# Designing a minibinder against a Bacillales cytosine-specific methyltransferase

A tyrosine projected from a helix in the middle of the site on this Bacillales cytosine-specific methyltransferase, with hydrophobic side chains around it and a loop tryptophan off to one side. The binder was a three-helix miniprotein of 63 residues. All structures and outcomes here were computational predictions, and none was checked by experiment.

Target sequence: MIDLFCGAGIGAVGFKLAGYDIVDALDYKKYAVDTYNKNIGNHARVVDIRKIKGSELPQADVIVGGFPCKPFSGGGAQRGEKDEANGDLGKHFLRIIKETKPKAFIVENVKGLTFKKHKNFLRYLLCTFEDLGYKISWKLINCYDYGIPQDRERVFIVGMHSSLNKTFCFPDTVSTEERKHLIDAIGDLPEPSGEHNIPNHKEYYDEGFSPRYLSRNRQRQWFEPSFTIVSTARQLPLHPNPPNYDIRKMSEYDCLPPRRFTVRECLRIQSVPDWFSFNEDIPLDKQYERCSGIPSLFAYILGSSLALQINSQKYK

Starting binder: MKEKLEELKKKMKELIKALSDSENPDEAQIKAYNKLLREAFELLIRTDSLDEALDFAKEMYGE

Folding the sequences together gives this model.
């Protein structure tokens, strides 16, 4: 497997546990690569994929890429394929697939890719992959439907080379009884200020609340999934305690508002194992930024299913 | 914990072989396999060691 946008490696945890040999991992941010190499394996490198040729990559059966999402997010500039810096990375992903011809690939992107204003770009991606000789399966996934304690909607595009004579089949969603919630992820963690040695759990973002933050509910309860863990510390959800705290009504309460999540809590909500950590010398905002990615459990489920479908031409 | 992982590993290897050898995979076996994947992951994220988690993966997929 090659990961073209590896980040800090929270997705790579899932793929390694699914049995993939990750032979190359690329990101353009040094602190992300350093975190990856600390926790996953010493094979990640600082690379801009716009400047690398497929001939410079090792051979791999699977390529994974989650190219930057700003053009397709509801909060972005709304430029789509016209954003030359961000729209260009999708075309470079396509180029690398053409140059390397893996057995399969996984593309991850934000829900915004499915919006009508981006329909032409999504169609371009799908048609180009098919022209390159891949059978395509794609879906808008909520990670909550797969046993991750988070409302996290993402688009996954999975291509299998036509020589495999298969189209990828997404795993079934879990039952109501199998769903996980905030209590399952973070209910056993001590207070950040308490006596503990848990890495990345002493600090949290505490710089107040903007008018935009105050304009909507930011708290989920213990028996609910988290809101989406975003890359911006300022926008992170509020802790379930004290319960039933609507930040829109902050002036009506006698108690202090709940705190935002710590980095450890964000990692737990992303299903990341406790042995994964950021070095404490990495700035807190950069640690938070790299908690956003494919949840480790979902990468495990998706990667295991893809590996089975590649190896079994009869799996349907 | 170690005994639980070995039990899961044995069941998963049996299902992987059955699914890989079948021309028409049984939907119940696929569902059972996906459930075992989630159970195995719940144990693997509670280990204190990356090496223990990777040893399970190596034995499952022949790495």
């Amino acid at each position: 497997m090659i990961d073209l946008f590896c980040g800090a490696g929270i997705g790579a945890v899932g793929f390694k546990l699914a049995g993939y040999d990750i032979v190359d991992a690329l990101d353009y941010k040094k602190y992300a690569v350093d975190t990856y190499n600390k926790n996953i394996g010493n094979h990640a490198r600082v690379v801009d994929i716009r400047k690398i040729k497929g001939s410079e990559l090792p051979q791999a059966d699977v390529i994974v890429g989650g190219f930057p999402c700003k053009p397709f997010s509801g909060g972005g500039a709304q430029r789509g394929e016209k954003d030359e810096a961000n729209g260009d990375l999708g075309k470079h992903f396509l180029r690398i697939i053409k140059e390397t011809k893996p057995k399969a690939f996984i593309v991850e992107n934000v829900k915004g890719l499915t919006f009508k204003k981006h329909k032409n770009f999504l169609r371009y991606l799908l048609c180009t992959f098919e022209d390159l000789g891949y059978k395509i399966s794609w879906k808008l996934i909520n990670c909550y439907d797969y046993g991750i304690p988070q409302d996290r909607e993402r688009v996954f595009i999975v291509g299998m080379h036509s020589s495999l004579n298969k189209t990828f089949c997404f795993p079934d969603t879990v039952s109501t009884e199998e769903r996980k919630h905030l209590i399952d992820a973070i209910g056993d963690l001590p207070e950040p200020s308490g006596e503990h040695n848990i890495p990345n759990h002493k600090e949290y973002y505490d710089e107040g609340f903007s008018p935009r933050y105050l304009s909507r509910n930011r708290q989920r309860q213990w028996f609910e999934p988290s809101f989406t863990i975003v890359s911006t510390a300022r926008q992170l959800p509020l802790h379930p305690n004290p319960p039933n705290y609507d930040i829109r009504k902050m002036s009506e309460y006698d108690c202090l508002p709940p705190r935002r999540f710590t980095v450890r809590e964000c990692l737990r909500i992303q299903s990341v194992p406790d042995w994964f950590s950021f070095n404490e010398d990495i700035p807190l905002d950069k640690q938070y930024e790299r908690c956003s990615g494919i949840p480790s459990l979902f990468a495990y489920i998706l990667g295991s299913s893809l590996a089975l479908q590649i190896n079994s031409q009869k799996y349907k | 914990m170690k005994e639980k992982l070995e039990e899961l590993k044995k069941k998963m290897k049996e299902l992987i072989k059955a699914l890989s050898d079948s021309e028409n995979p049984d939907e119940a076996q696929i569902k059972a396999y996906n459930k075992l994947l989630r159970e195995a992951f719940e144990l693997l994220i509670r280990t204190d060691s990356l090496d223990e988690a990777l040893d399970f993966a190596k034995e499952m997929y022949g790495e």

At the start, Leu37 and Phe41 in the binder's second helix lay against that tyrosine, target Tyr300, while binder Arg38 formed a salt bridge with target Glu178. Each trial made substitutions in the best design so far, called the parent sequence, and was compared with it.

Trial 1. K31R, in the second helix, was predicted to be harmless but brought no gain. The lysine had no stable partner, and the arginine only grazed target Asp172 despite their opposite charges. The parent sequence stayed.

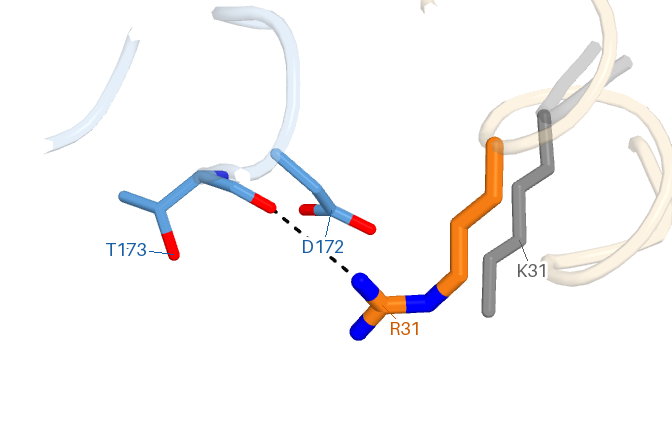
K31R near target Asp172 and Thr173, with the old side chain in gray, the new one in orange and target residues in blue. Only one of the repeated predictions is pictured each time, with dashes for its possible hydrogen bonds; some don't hold up in repeat predictions, and the text doesn't count them.

Trial 2. I30Y, I45M, R46K and M60V together came out ahead in the prediction and were carried forward. In the second helix, Tyr30 reached target Leu308 where isoleucine had made no lasting contact, and Met45 extended its position's contact from target Pro273 to Ser271 and Val272. Binder Lys46 and Val60 stayed off the target, while binder Glu42 gained a salt bridge to target Lys180. The larger side chains at 30 and 45 plausibly filled vacant space, though this trial could not apportion the credit.

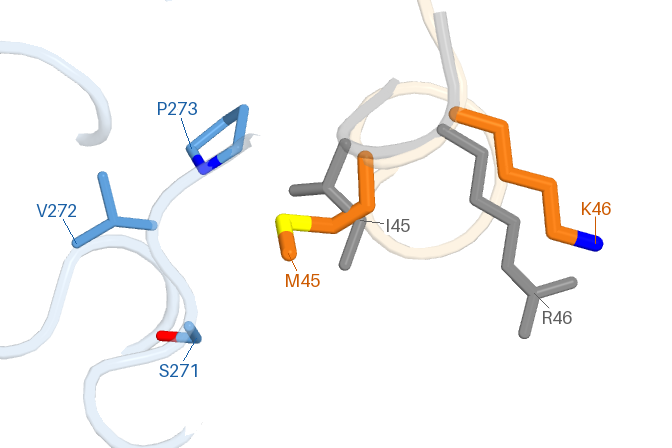
I45M and R46K beside target Ser271, Val272 and Pro273.

Trial 3. I16L with F41V was predicted to be severely damaging and was discarded. The binder could no longer be placed reliably on the target. Its Ile16, in the first helix, had only brushed target Leu308, whereas Phe41 had nestled among target Leu17, Ser296, Leu297 and Tyr300. Shrinking that ring to a valine was the likelier cause.

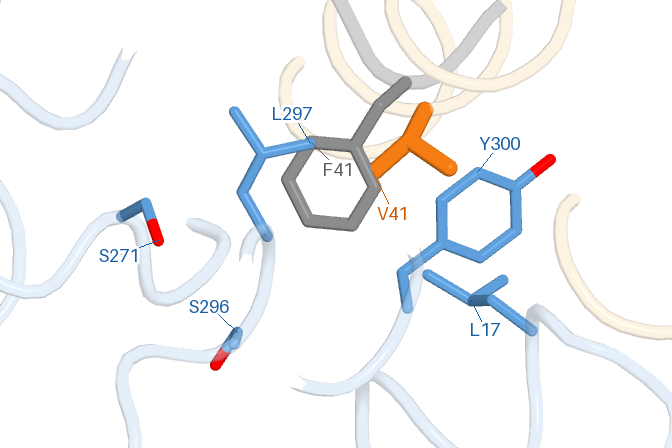
F41V with target Leu17, Ser271, Ser296, Leu297 and Tyr300.

Trial 4. L19Y, E27D and K31R were predicted to be tolerated, with no real change, and were not kept. Tyr19, in the first helix, held on to target Leu308 and added Ser312. Asp27 removed a close approach between like charges at target Asp172, against which Arg31 now settled. Binder Tyr30 also gained a hydrogen bond to the backbone of target Cys169. Why these apparent improvements yielded nothing was unclear.

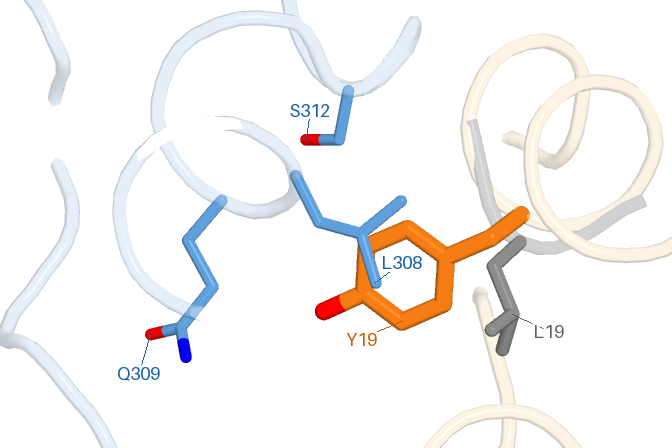
L19Y with target Leu308, Gln309 and Ser312.

Trial 5. S22E, F41M, L50T and A53G produced a large predicted loss and were rejected. No dependable binding arrangement emerged. Binder Ser22 and Ala53 had been marginal contacts, but Phe41 was central, and Leu50 in the third helix had rested against target Ile40 and Trp275. Losing both the ring and the leucine may have weakened the hydrophobic interface, and glycine could have loosened the helix.

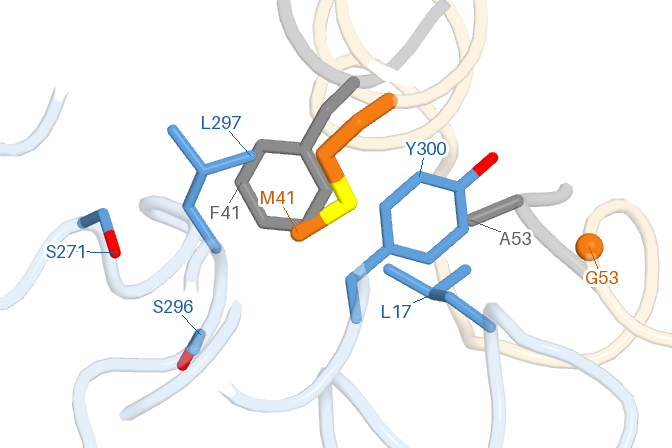
F41M and A53G with target Leu17, Ser271, Ser296, Leu297 and Tyr300.

Trial 6. E42K with Y61T was computed to be neutral, leaving the parent sequence in place. Lys42 gave up the salt bridge to target Lys180. Thr61, near the end of the third helix, lost the tyrosine's hydrogen bond to target Ser304 and only skimmed target Ala18 and Gly19. Neither polar link seemed essential.

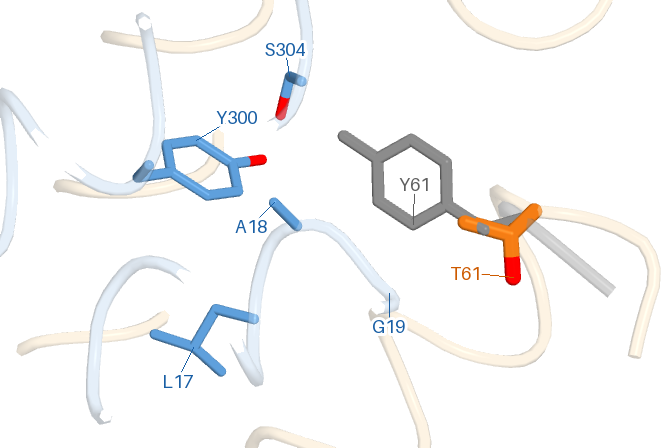
Y61T with target Leu17, Ala18, Gly19, Tyr300 and Ser304.

Trial 7. L54Q, in the third helix, came out behind in the prediction and was dropped. Like leucine, glutamine lay against target Lys16, and it added hydrogen bonds to target Asp21 and the Tyr20 backbone. However, binder Ala57 lost target Leu17, and binder Met45 lost target Val272. The new bonds may not have repaid the cost of displacing water and disturbing nonpolar contacts.

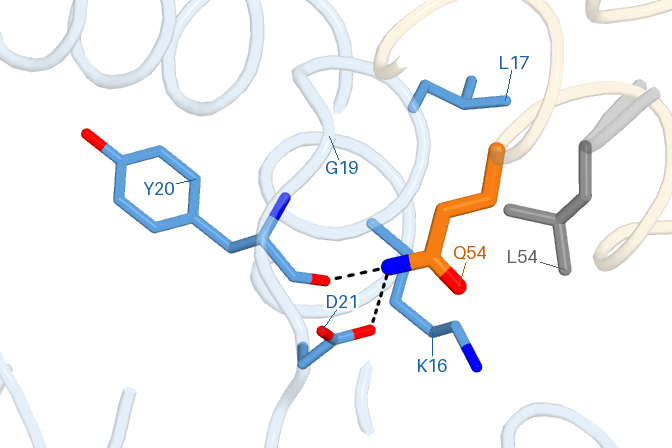
L54Q with target Lys16, Leu17, Gly19, Tyr20 and Asp21.

Trial 8. L19I was predicted to be advantageous and entered the parent sequence. Both side chains leaned on target Leu308, so the contacts did not explain the gain. Isoleucine's branching may simply have fitted better.

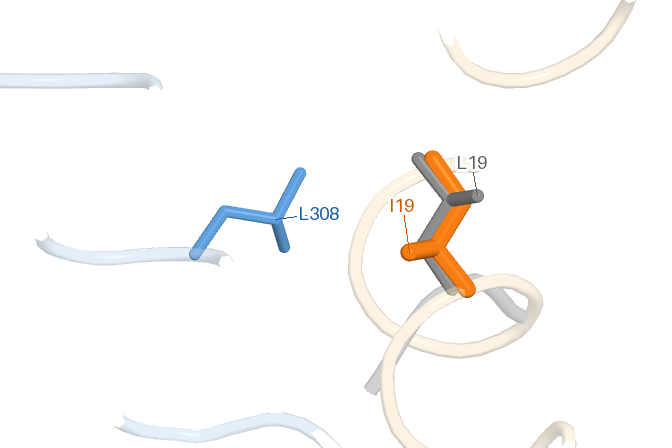
L19I beside target Leu308.

Trial 9. M45I was computed to be unfavorable, so methionine stayed. Isoleucine kept target Pro273 but fell short of Ser271 and Val272, and binder Leu44 lost target Leu17. This reversal isolated one substitution from trial 2 and suggested that a long, flexible side chain suited this target loop.

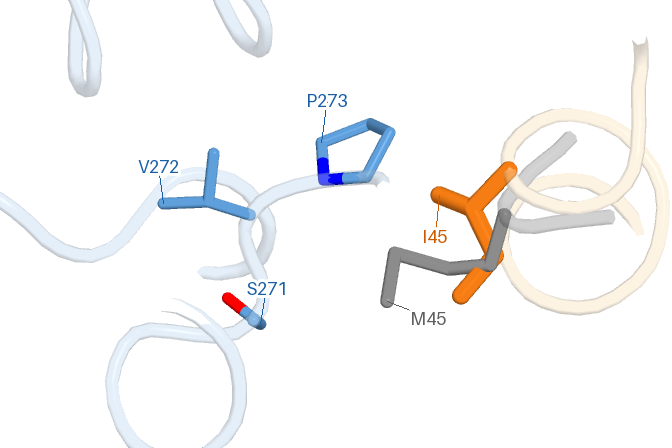
M45I with target Ser271, Val272 and Pro273.

Trial 10. I19L, L37M and F56W were predicted to be harmful and were set aside. Leu19 still met target Leu308, Met37 added target Ile301 and a backbone hydrogen bond to Tyr300, and Trp56 in the third helix remained at the fringe of that tyrosine. Binder Leu44 and Met45 lost target Leu17 and Val272, respectively. Undoing trial 8 could have accounted for some or all of the loss.

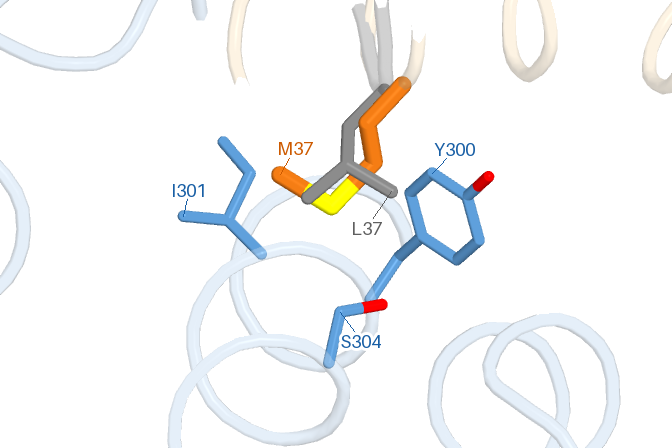
L37M with target Tyr300, Ile301 and Ser304.

Trial 11. F41Y with F56K gave a predicted gain, and both were adopted. Tyr41 kept the ring's contacts with target Ser271, Ser296, Leu297 and Tyr300, gave up Leu17, and hydrogen-bonded to the Ser271 backbone. Lys56 left the interface, and binder Leu44 came to rest on target Tyr300. A hydroxyl finding a partner without sacrificing the ring was an attractive explanation, but F41Y was never tried alone.

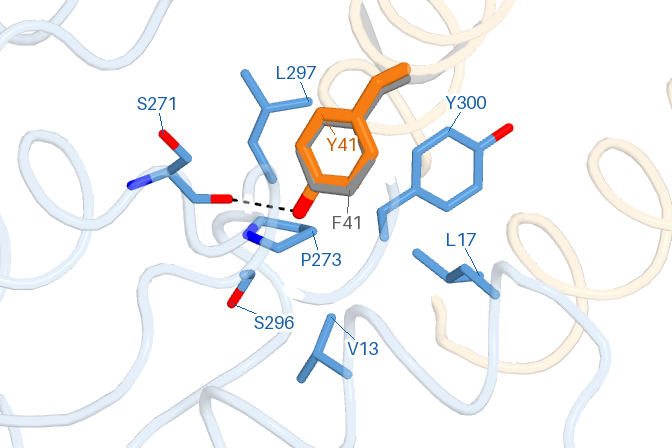
F41Y among target Val13, Leu17, Ser271, Pro273, Ser296, Leu297 and Tyr300.

Trial 12. S49K, in the loop before the third helix, was computed to be strongly unfavorable and was not retained. Either residue made only glancing contact with target Trp275, but binder Thr47 lost its hydrogen bond to that tryptophan, and binder Tyr41 loosened against target Ser271. Serine often caps the start of a helix, so lysine may have unsettled the loop.

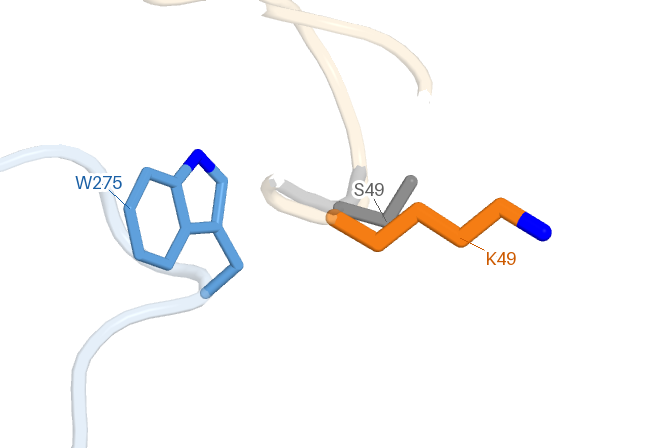
S49K beside target Trp275.

Trial 13. E27M, Y41S, D48N and L50R came out far behind in the prediction and were abandoned. Of the tyrosine's target partners, Ser41 retained only Tyr300. Arg50 kept target Trp275 but lost Lys16 and Ile40, while Met27 and Asn48 hardly engaged the target. Removing the ring at 41 again coincided with a large loss, although a positive charge near target Lys16 may have contributed.

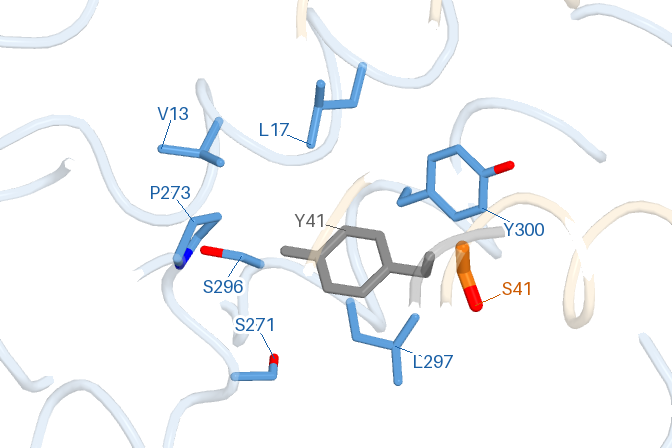
Y41S among target Val13, Leu17, Ser271, Pro273, Ser296, Leu297 and Tyr300.

Trial 14. T47V, in the same loop as Ser49, was predicted to be highly damaging, so threonine remained. Valine has nearly the same shape but no hydroxyl, and the hydrogen bond to target Trp275 disappeared. Binder Ala53 also lost that tryptophan, and binder Leu50 lost target Lys16. The bond probably helped seat the loop and the helix after it.

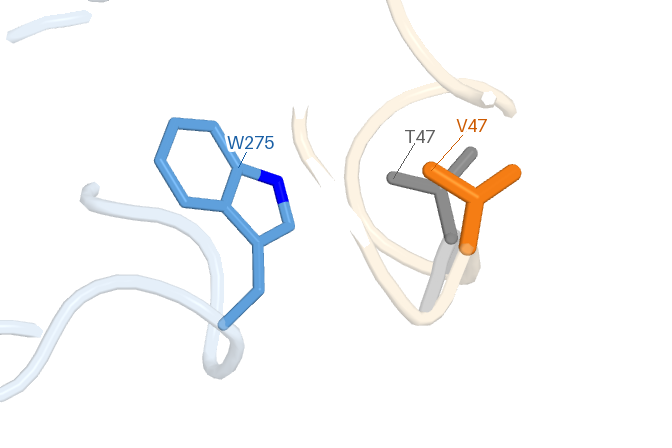
T47V beside target Trp275.

Trial 15. E23G, Y33F and L54V were predicted to be helpful and were kept. Gly23, in the first loop, gave up the glutamate's contact with target Tyr315, while neighboring Asn24 gained a hydrogen bond to target Lys166. Phe33, in the second helix, stayed against target Ser304 and Leu308 without the tyrosine's hydrogen bond, and Val54 preserved nonpolar contact with target Lys16. Binder Tyr30 bonded to the backbone of target Cys169. A more flexible loop may have allowed this settling, but no substitution was isolated.

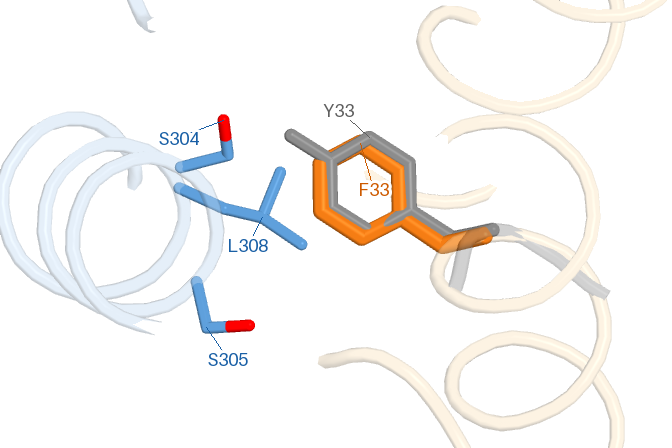
Y33F with target Ser304, Ser305 and Leu308.

Trial 15 gave the best design overall, with a confidently modelled interface and a large predicted gain over the start. It carried L19I, E23G, I30Y, Y33F, F41Y, I45M, R46K, L54V, F56K and M60V.

Final binder: MKEKLEELKKKMKELIKAISDSGNPDEAQYKAFNKLLREAYELLMKTDSLDEAVDKAKEVYGE

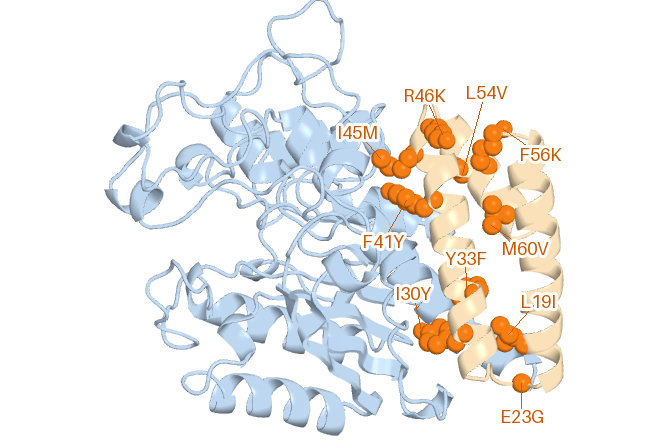
The final complex, with the target in pale blue, the binder in pale orange and side chains that differ from the start as orange spheres.

The predictions favored an aromatic ring at binder position 41, probably best a tyrosine, set against target Leu297 and Tyr300 and bonded to the Ser271 backbone. They preferred methionine at 45 along target Ser271 to Pro273, and isoleucine at 19 against target Leu308. Near target Trp275, they favored threonine at 47 for its hydrogen bond and serine over lysine at 49. The best design also had rings at 30 and 33 and aliphatic side chains at 37, 44, 50 and 54, though their separate contributions were mostly untested. The predictions argued against glutamine at 54 and, from combined substitutions only, against nonaromatic residues at 41 and polar ones at 50. Adjusting peripheral charges at 27, 31 and 42 showed no computed benefit.